Biochemist: The target is a putative endonuclease from Pseudomonadota: MTWLVYLLECADGSYYAGITNRLEHRLEAHNSGEGARYTRSRRPVTVIATQTHSDRSEASKAEARLKRLPRSQKRAFFET

The starting nanobody, numbered sequentially along its chain, is: DVQLVESGGGLVQPGGSLRLSCAASGFTISTAHMGWFRQAPGKEREFIGAILRLVGSPYYAVSEKGRFTISRDNSKNTLYLQMNSLRPEDTAVYYCAARTSKNFLVSEDAMDYWGQGTLVTVSS

Folding the sequences together gives this model.
Amino acid sequence: MTWLVYLLECADGSYYAGITNRLEHRLEAHNSGEGARYTRSRRPVTVIATQTHSDRSEASKAEARLKRLPRSQKRAFFET
Amino acid sequence: DVQLVESGGGLVQPGGSLRLSCAASGFTISTAHMGWFRQAPGKEREFIGAILRLVGSPYYAVSEKGRFTISRDNSKNTLYLQMNSLRPEDTAVYYCAARTSKNFLVSEDAMDYWGQGTLVTVSS
Repeated sequence: MTWLVYLLECADGSYYAGITNRLEHRLEAHNSGEGARYTRSRRPVTVIATQTHSDRSEASKAEARLKRLPRSQKRAFFET
Repeated sequence: DVQLVESGGGLVQPGGSLRLSCAASGFTISTAHMGWFRQAPGKEREFIGAILRLVGSPYYAVSEKGRFTISRDNSKNTLYLQMNSLRPEDTAVYYCAARTSKNFLVSEDAMDYWGQGTLVTVSS
């Protein structure tokens, strides 16, 4: 099953990283206030990048690497 | 030999509908991230939405507001944009774009291939 690492840009310019196998549903959850505490106070959020993975485990590993990056390097994670 | 060819643009009255097509050649459309963008006169190119590689359902920019639907027909290697309840502010050149990496970044500079564009004019 295809899993995605995704990067959101929040209304205050901050970034939020997550994983999902249902991107549209997950994005709607974030913007309705049912997604995460961080994004609830920073709506609306937009998807600015994704990375495709073959399963949840690989997506989770990639998410962990992405979260450790400083904000200035998070977009570059998706540029290759 | 990769090519994206948009069609279906034209003049339509406010409240009308159009379906745009993007015929792809040189690659299998389901193995790429496929997106729609538009550019109104005097504005920067705007992301509309995409169907990501190996994923069956689309997602949309927040500003789309539910009037547009993206679909993919793998048997015809074609991406579609159904536009309903059209308004004058939807007047733009509409572009199909593809990214063949596992990565998708919502930026015109990050797309690998672009179609020529098809003009949609919404005017009374």

Structural biologist: Every structure and outcome here is computed, and none is measured.

Biochemist: The first round is L54->G + L105->I. In the binder's CDR2, L54 hydrogen-bonds through its backbone to target T2, while L105 in CDR3 rests against target E79. What is your call: keep, cut, or indifferent?

Structural biologist: Indifferent; predicted binding is flat, so the start remains the parent sequence. G54 retains the bond to T2, which needs no side chain. I105 touches target F78 as well as E79, and binder V55 and N103 gain packing against target L4 and Q51, respectively. Together the edits seem to preserve what the leucines supply.

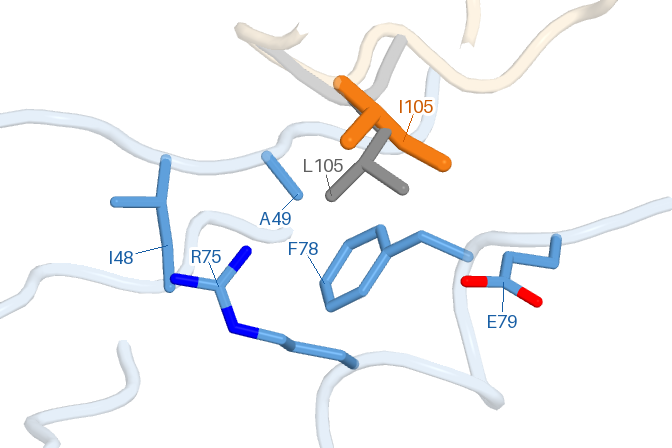
L105->I is shown near target I48, A49, R75, F78 and E79, with the old side chain gray, the new one orange and target residues blue. Only one of the repeated predictions is pictured each time, with dashes for its possible hydrogen bonds; the discussion ignores those that don't recur across predictions.

Biochemist: Binder H33, in CDR1, grazes target T50 and T52. K102, in CDR3, lies against target Q51 and hydrogen-bonds through its backbone to T52. Is H33->Q + K102->S harmful or helpful to the modelled complex?

Structural biologist: Very harmful, by prediction, and both edits are dropped. No reliable binding pose emerges. Serine may be too short to replace lysine against Q51, but the effects of the two edits cannot be separated.

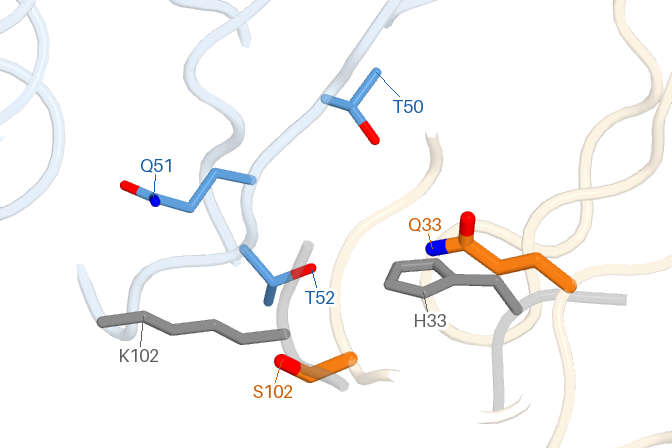
H33->Q + K102->S is shown with target T50, Q51 and T52.

Biochemist: L105->F puts an aromatic ring where the binder's leucine meets target E79. Is it expected to bring stronger binding than the parent sequence has?

Structural biologist: No, predicted binding weakens, so leucine stays. The variant cannot be placed on the target with confidence. Since isoleucine is tolerated, this spot may suit an aliphatic side chain better than a large, rigid ring.

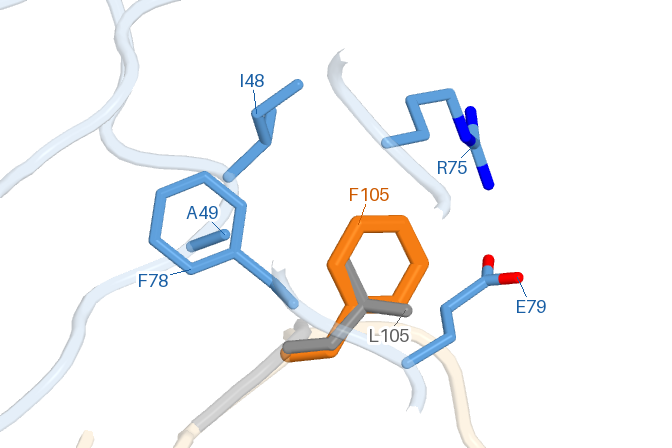
L105->F is shown with target I48, A49, R75, F78 and E79.

Biochemist: D109, in the binder's CDR3, has no lasting contact with the target. Is the D109->S variant predicted to bind more strongly?

Structural biologist: No, it appears comparable, and the parent sequence stands. Serine makes no stable contact either, so the charge at this position probably matters little to the interface.

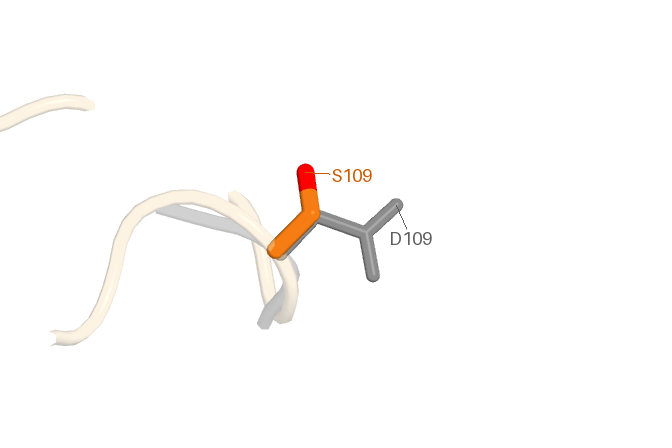
D109->S is shown with no target residue near enough to draw.

Biochemist: Next is Y59->I + L105->R. Binder Y59, in CDR2, lies against target L23, E24 and V47, and L105 against target E79. Is this variant expected to bind less well than the parent sequence?

Structural biologist: Yes, much weaker binding is predicted, and neither edit is kept. There is no trustworthy pose to inspect. Arginine might seem a match for E79, but target R75 and several nonpolar residues are also nearby and could disfavor it. This round alone cannot assign the loss to either edit.

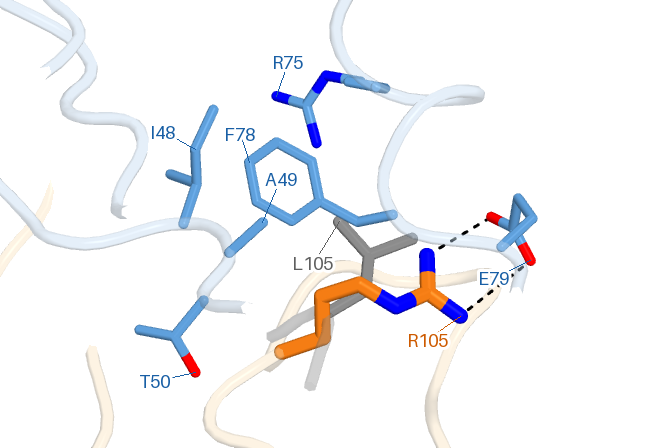
L105->R is shown with target I48, A49, T50, R75, F78 and E79.

Biochemist: N103, in the binder's CDR3, hydrogen-bonds to target Q51 and nestles against F78. Give me a call on N103->Q: keep, cut, or indifferent?

Structural biologist: Cut; predicted binding worsens sharply, and the pose becomes uncertain. Glutamine carries the same amide one methylene farther out, which suggests that this site depends on exact reach as well as polarity.

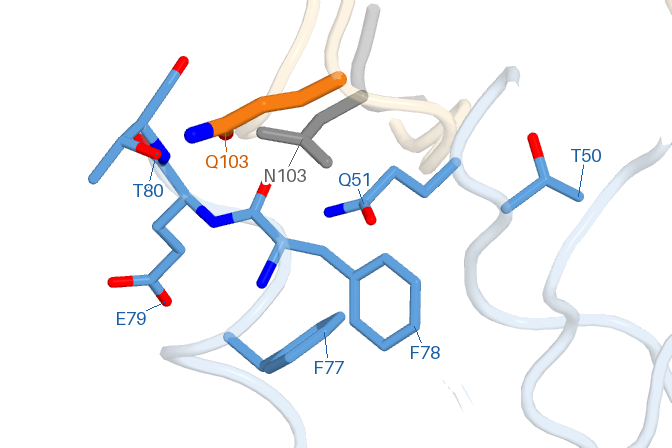
N103->Q is overlaid on the parent sequence's pose, beside target T50, Q51 and F77 through T80.

Biochemist: Y59->V replaces the binder tyrosine that spans target L23, E24 and V47 with a small, branched side chain. Is that harmful or helpful?

Structural biologist: Helpful, with a large predicted gain, and this becomes the parent sequence. V59 touches only V47. Elsewhere, binder P58 settles against target E24, R99 hydrogen-bonds to the backbone of target F78, and N103 gains packing against target Q51, while K102 loses its backbone-to-backbone bond with target T52. My inference is that removing the bulky ring lets the binder seat itself better.

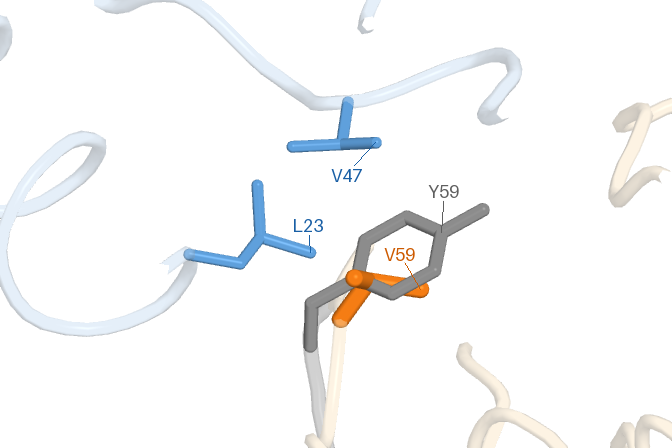
Y59->V is shown with target L23 and V47, the old binder overlaid on the new pose.

Biochemist: In the binder's CDR3, T100 has no persistent target contact, and S101 hydrogen-bonds to the backbone of target T80. Does T100->R + S101->R bring about stronger predicted binding than the parent sequence has?

Structural biologist: Yes, stronger binding is predicted, and both edits carry forward. R100 has no stable contact, and R101 only brushes target E79 and T80. However, binder N103 now lies against T80 and forms a backbone-to-backbone bond with it. Binder V55 also meets target L4, while P58 leaves target E24. Positive charge may suit E79 and the nearby end of the target chain, though this round credits neither arginine individually.

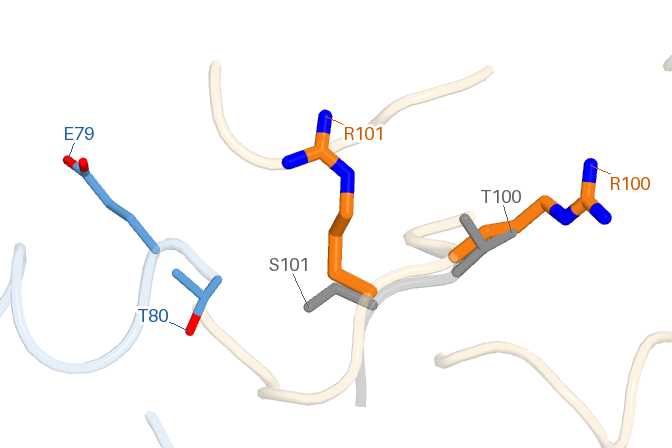
T100->R + S101->R is shown with target E79 and T80.

Biochemist: That leaves binder P58, in CDR2, without a regular partner on the target. Is the P58->T variant predicted to bind more strongly?

Structural biologist: Yes, it appears to, and it becomes the parent sequence. T58 hydrogen-bonds to target E24 through both its backbone and its side chain, although binder V55 loses touch with target L4. Proline has no backbone NH to donate, so replacing it plausibly gives the glutamate a partner it lacked.

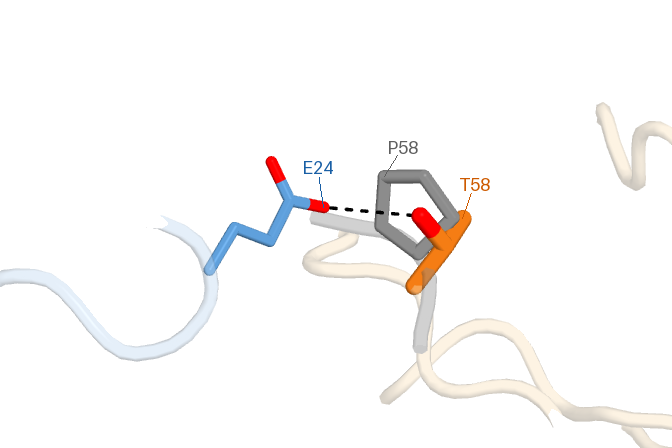
P58->T is shown with target E24.

Biochemist: T58->N changes the binder residue making those backbone and side-chain bonds to target E24. Would you anticipate a drop in predicted binding?

Structural biologist: No, comparable binding is expected, and T58 stays. Asparagine retains the backbone bond and loses the side-chain one. That points to the backbone bond as the more useful interaction, with the threonine hydroxyl dispensable.

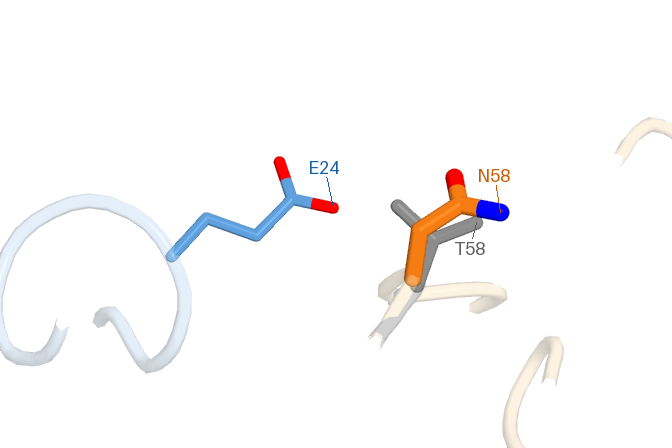
T58->N is shown with target E24.

Biochemist: Next door in CDR2, binder S57 makes only glancing contact with target L23 and E24. For S57->T, is it keep, cut, or indifferent?

Structural biologist: Cut; computed binding worsens. Threonine presses more fully against both of these helix residues, but added contact need not be favorable. Its extra methyl group may crowd the helix or restrict the loop's shape.

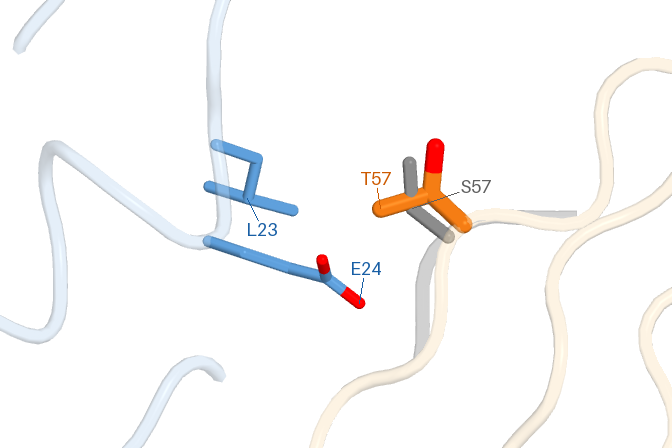
S57->T is shown with target L23 and E24.

Biochemist: S57->L puts a larger, nonpolar side chain where that serine skims target L23 and E24. Is this harmful or helpful to the complex?

Structural biologist: Harmful in the prediction, so serine remains. L57 sits against both residues, but binder T58 loses its hydrogen bonds to E24. Framework residue V62 trades target P44 for E9, N103 bonds to the backbone of target T52, and binder F104 reaches target V47. The leucine seems to shift the binder, and both edits at 57 suggest little room for anything beyond serine.

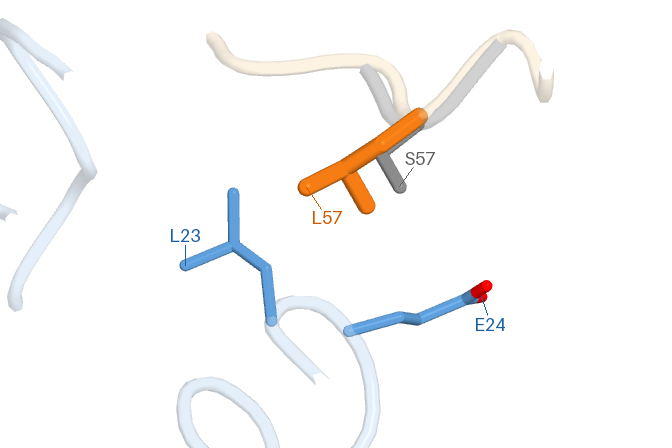
S57->L is shown with target L23 and E24, the old binder overlaid on the new pose.

Biochemist: Binder F104, in CDR3, lies along target strand residues I48, A49 and T50, pairing backbones with T50. Does F104->L bring about stronger modelled binding?

Structural biologist: No; predicted binding roughly matches the parent sequence, which is retained. L104 keeps the backbone bond and the packing at T50 only. Binder L105 loses contact with target F78 and E79, while V59 gains target L23. The backbone pairing probably matters more here than the aromatic ring.

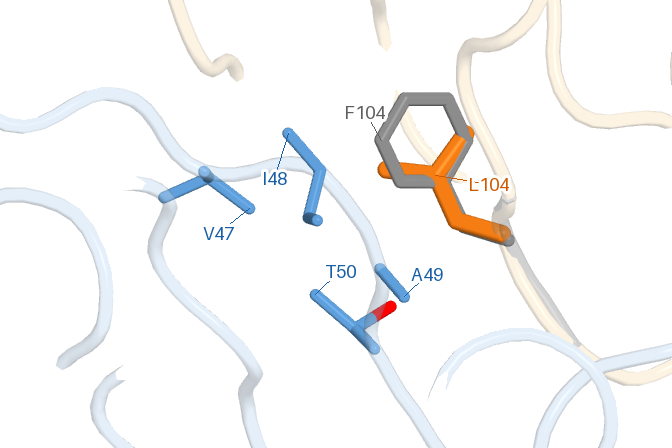
F104->L is shown with target V47, I48, A49 and T50.

Biochemist: In CDR3, binder R99 hydrogen-bonds to the backbone of target F78 and E79. N103 fits among target Q51, F78 and T80, bonding to T80 through both backbone and side chain. Is R99->D + N103->G predicted to bind more strongly?

Structural biologist: No, it is predicted to bind far more weakly and is discarded. No dependable pose is found. Aspartate cannot donate arginine's hydrogen bonds and brings negative charge near E79, while glycine removes the amide and loosens the loop. Either edit, or both, could be responsible.

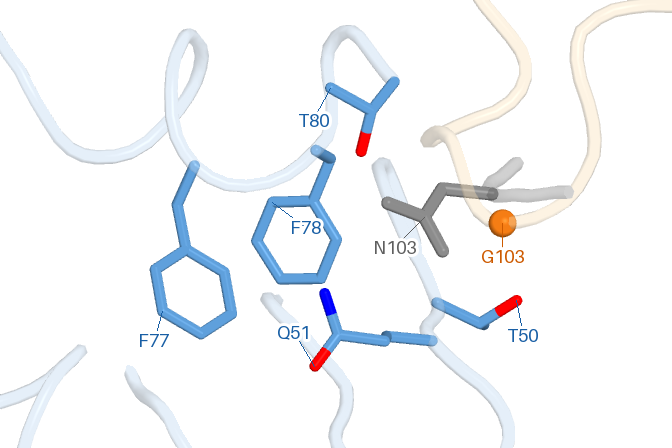
N103->G is overlaid on the parent sequence's pose, beside target T50, Q51, F77, F78 and T80.

Biochemist: Binder V59 touches target V47. Is the slightly larger V59->I variant expected to bind less well than the parent sequence?

Structural biologist: No, comparable binding is expected, and valine stays. Isoleucine reaches target L23 as well as V47, so either branched aliphatic residue seems to fit this nonpolar patch. It also makes L105->R the likelier cause of the loss with Y59->I + L105->R, although the surrounding sequence differs.

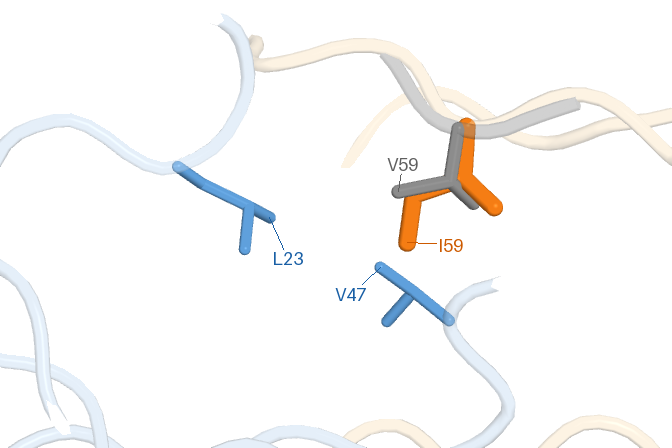
V59->I is shown with target L23 and V47.

Biochemist: Binder R101 only grazes target E79 and T80. Give me a call on R101->T: keep, cut, or indifferent?

Structural biologist: Cut; predicted binding falls steeply. T101 still brushes T80, but binder N103 loses its packing and part of its hydrogen bonding there, including the backbone pairing. N103 gains a bond to target Q51, and binder S57 leans on target L23. Arginine's light contacts do not explain so large an effect. It may act through longer-range attraction or by holding the loop so that N103 engages T80.

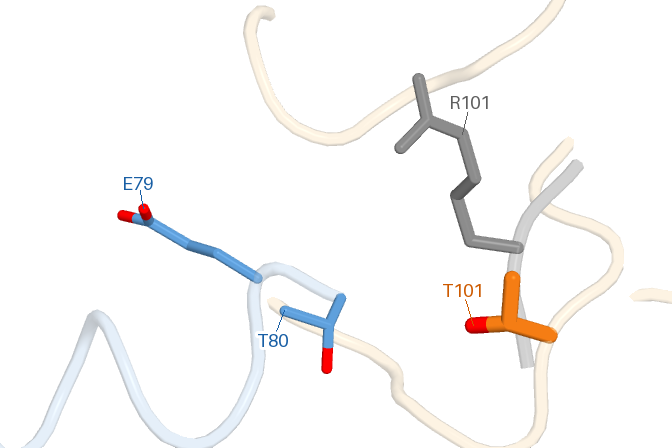
R101->T is shown with target E79 and T80.

Biochemist: V59->Y returns tyrosine to the binder position where valine meets target V47, now with T58 beside it. Is that harmful or helpful?

Structural biologist: Harmful, with a large predicted loss, so valine is retained. Tyrosine touches target L23 and V47. In CDR3, S107 gains a hydrogen bond to target R75, but F104 loses target I48, and L105 loses target R75 and F78. Bulk at 59 again seems to disturb how the rest of the binder sits.

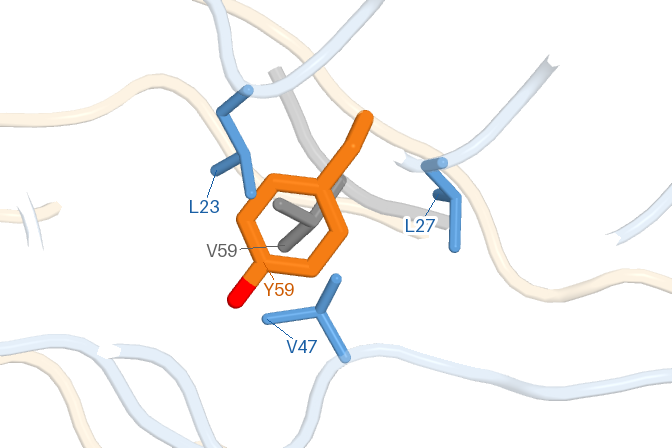
V59->Y is shown with target L23, L27 and V47.

Biochemist: Which design ranks best overall?

Structural biologist: The one carrying P58->T + Y59->V + T100->R + S101->R. Its interface is modelled with confidence, and it is predicted to bind far better than the start: DVQLVESGGGLVQPGGSLRLSCAASGFTISTAHMGWFRQAPGKEREFIGAILRLVGSTVYAVSEKGRFTISRDNSKNTLYLQMNSLRPEDTAVYYCAARRRKNFLVSEDAMDYWGQGTLVTVSS

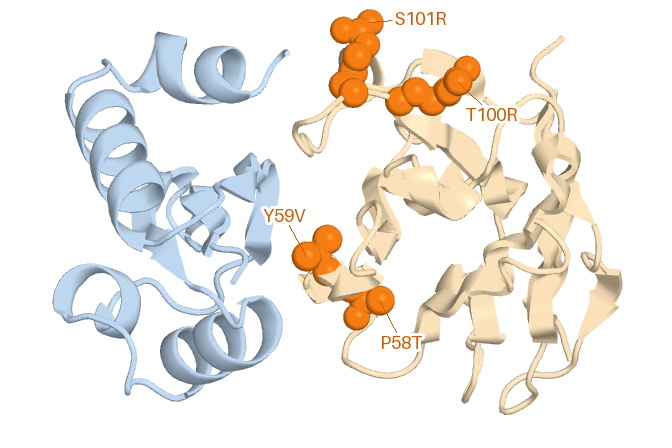
The whole final complex is shown with the target pale blue, the binder pale orange and the side chains that differ from the start as orange spheres.

Biochemist: What does this target want from a binder?

Structural biologist: The predictions favor a CDR3 that runs along the target's strand, with binder F104 and V106 pairing backbones with target T50 and I48. Leucine serves about as well at 104. At the target's F78 to T80 end, they favor asparagine at binder position 103, arginine at 101 and an aliphatic residue at 105. Binder R99 donates hydrogen bonds there too, although its own contribution, like that of R100, is not isolated.

In CDR2, they favor a small serine at 57, a residue at 58 whose backbone can bond to target E24, and valine or isoleucine at 59 against target V47. They argue against larger side chains at 57, aromatic rings at 59 or 105, threonine at 101, glutamine at 103 and probably arginine at 105. Extra bulk is best avoided even where it would touch more of the target.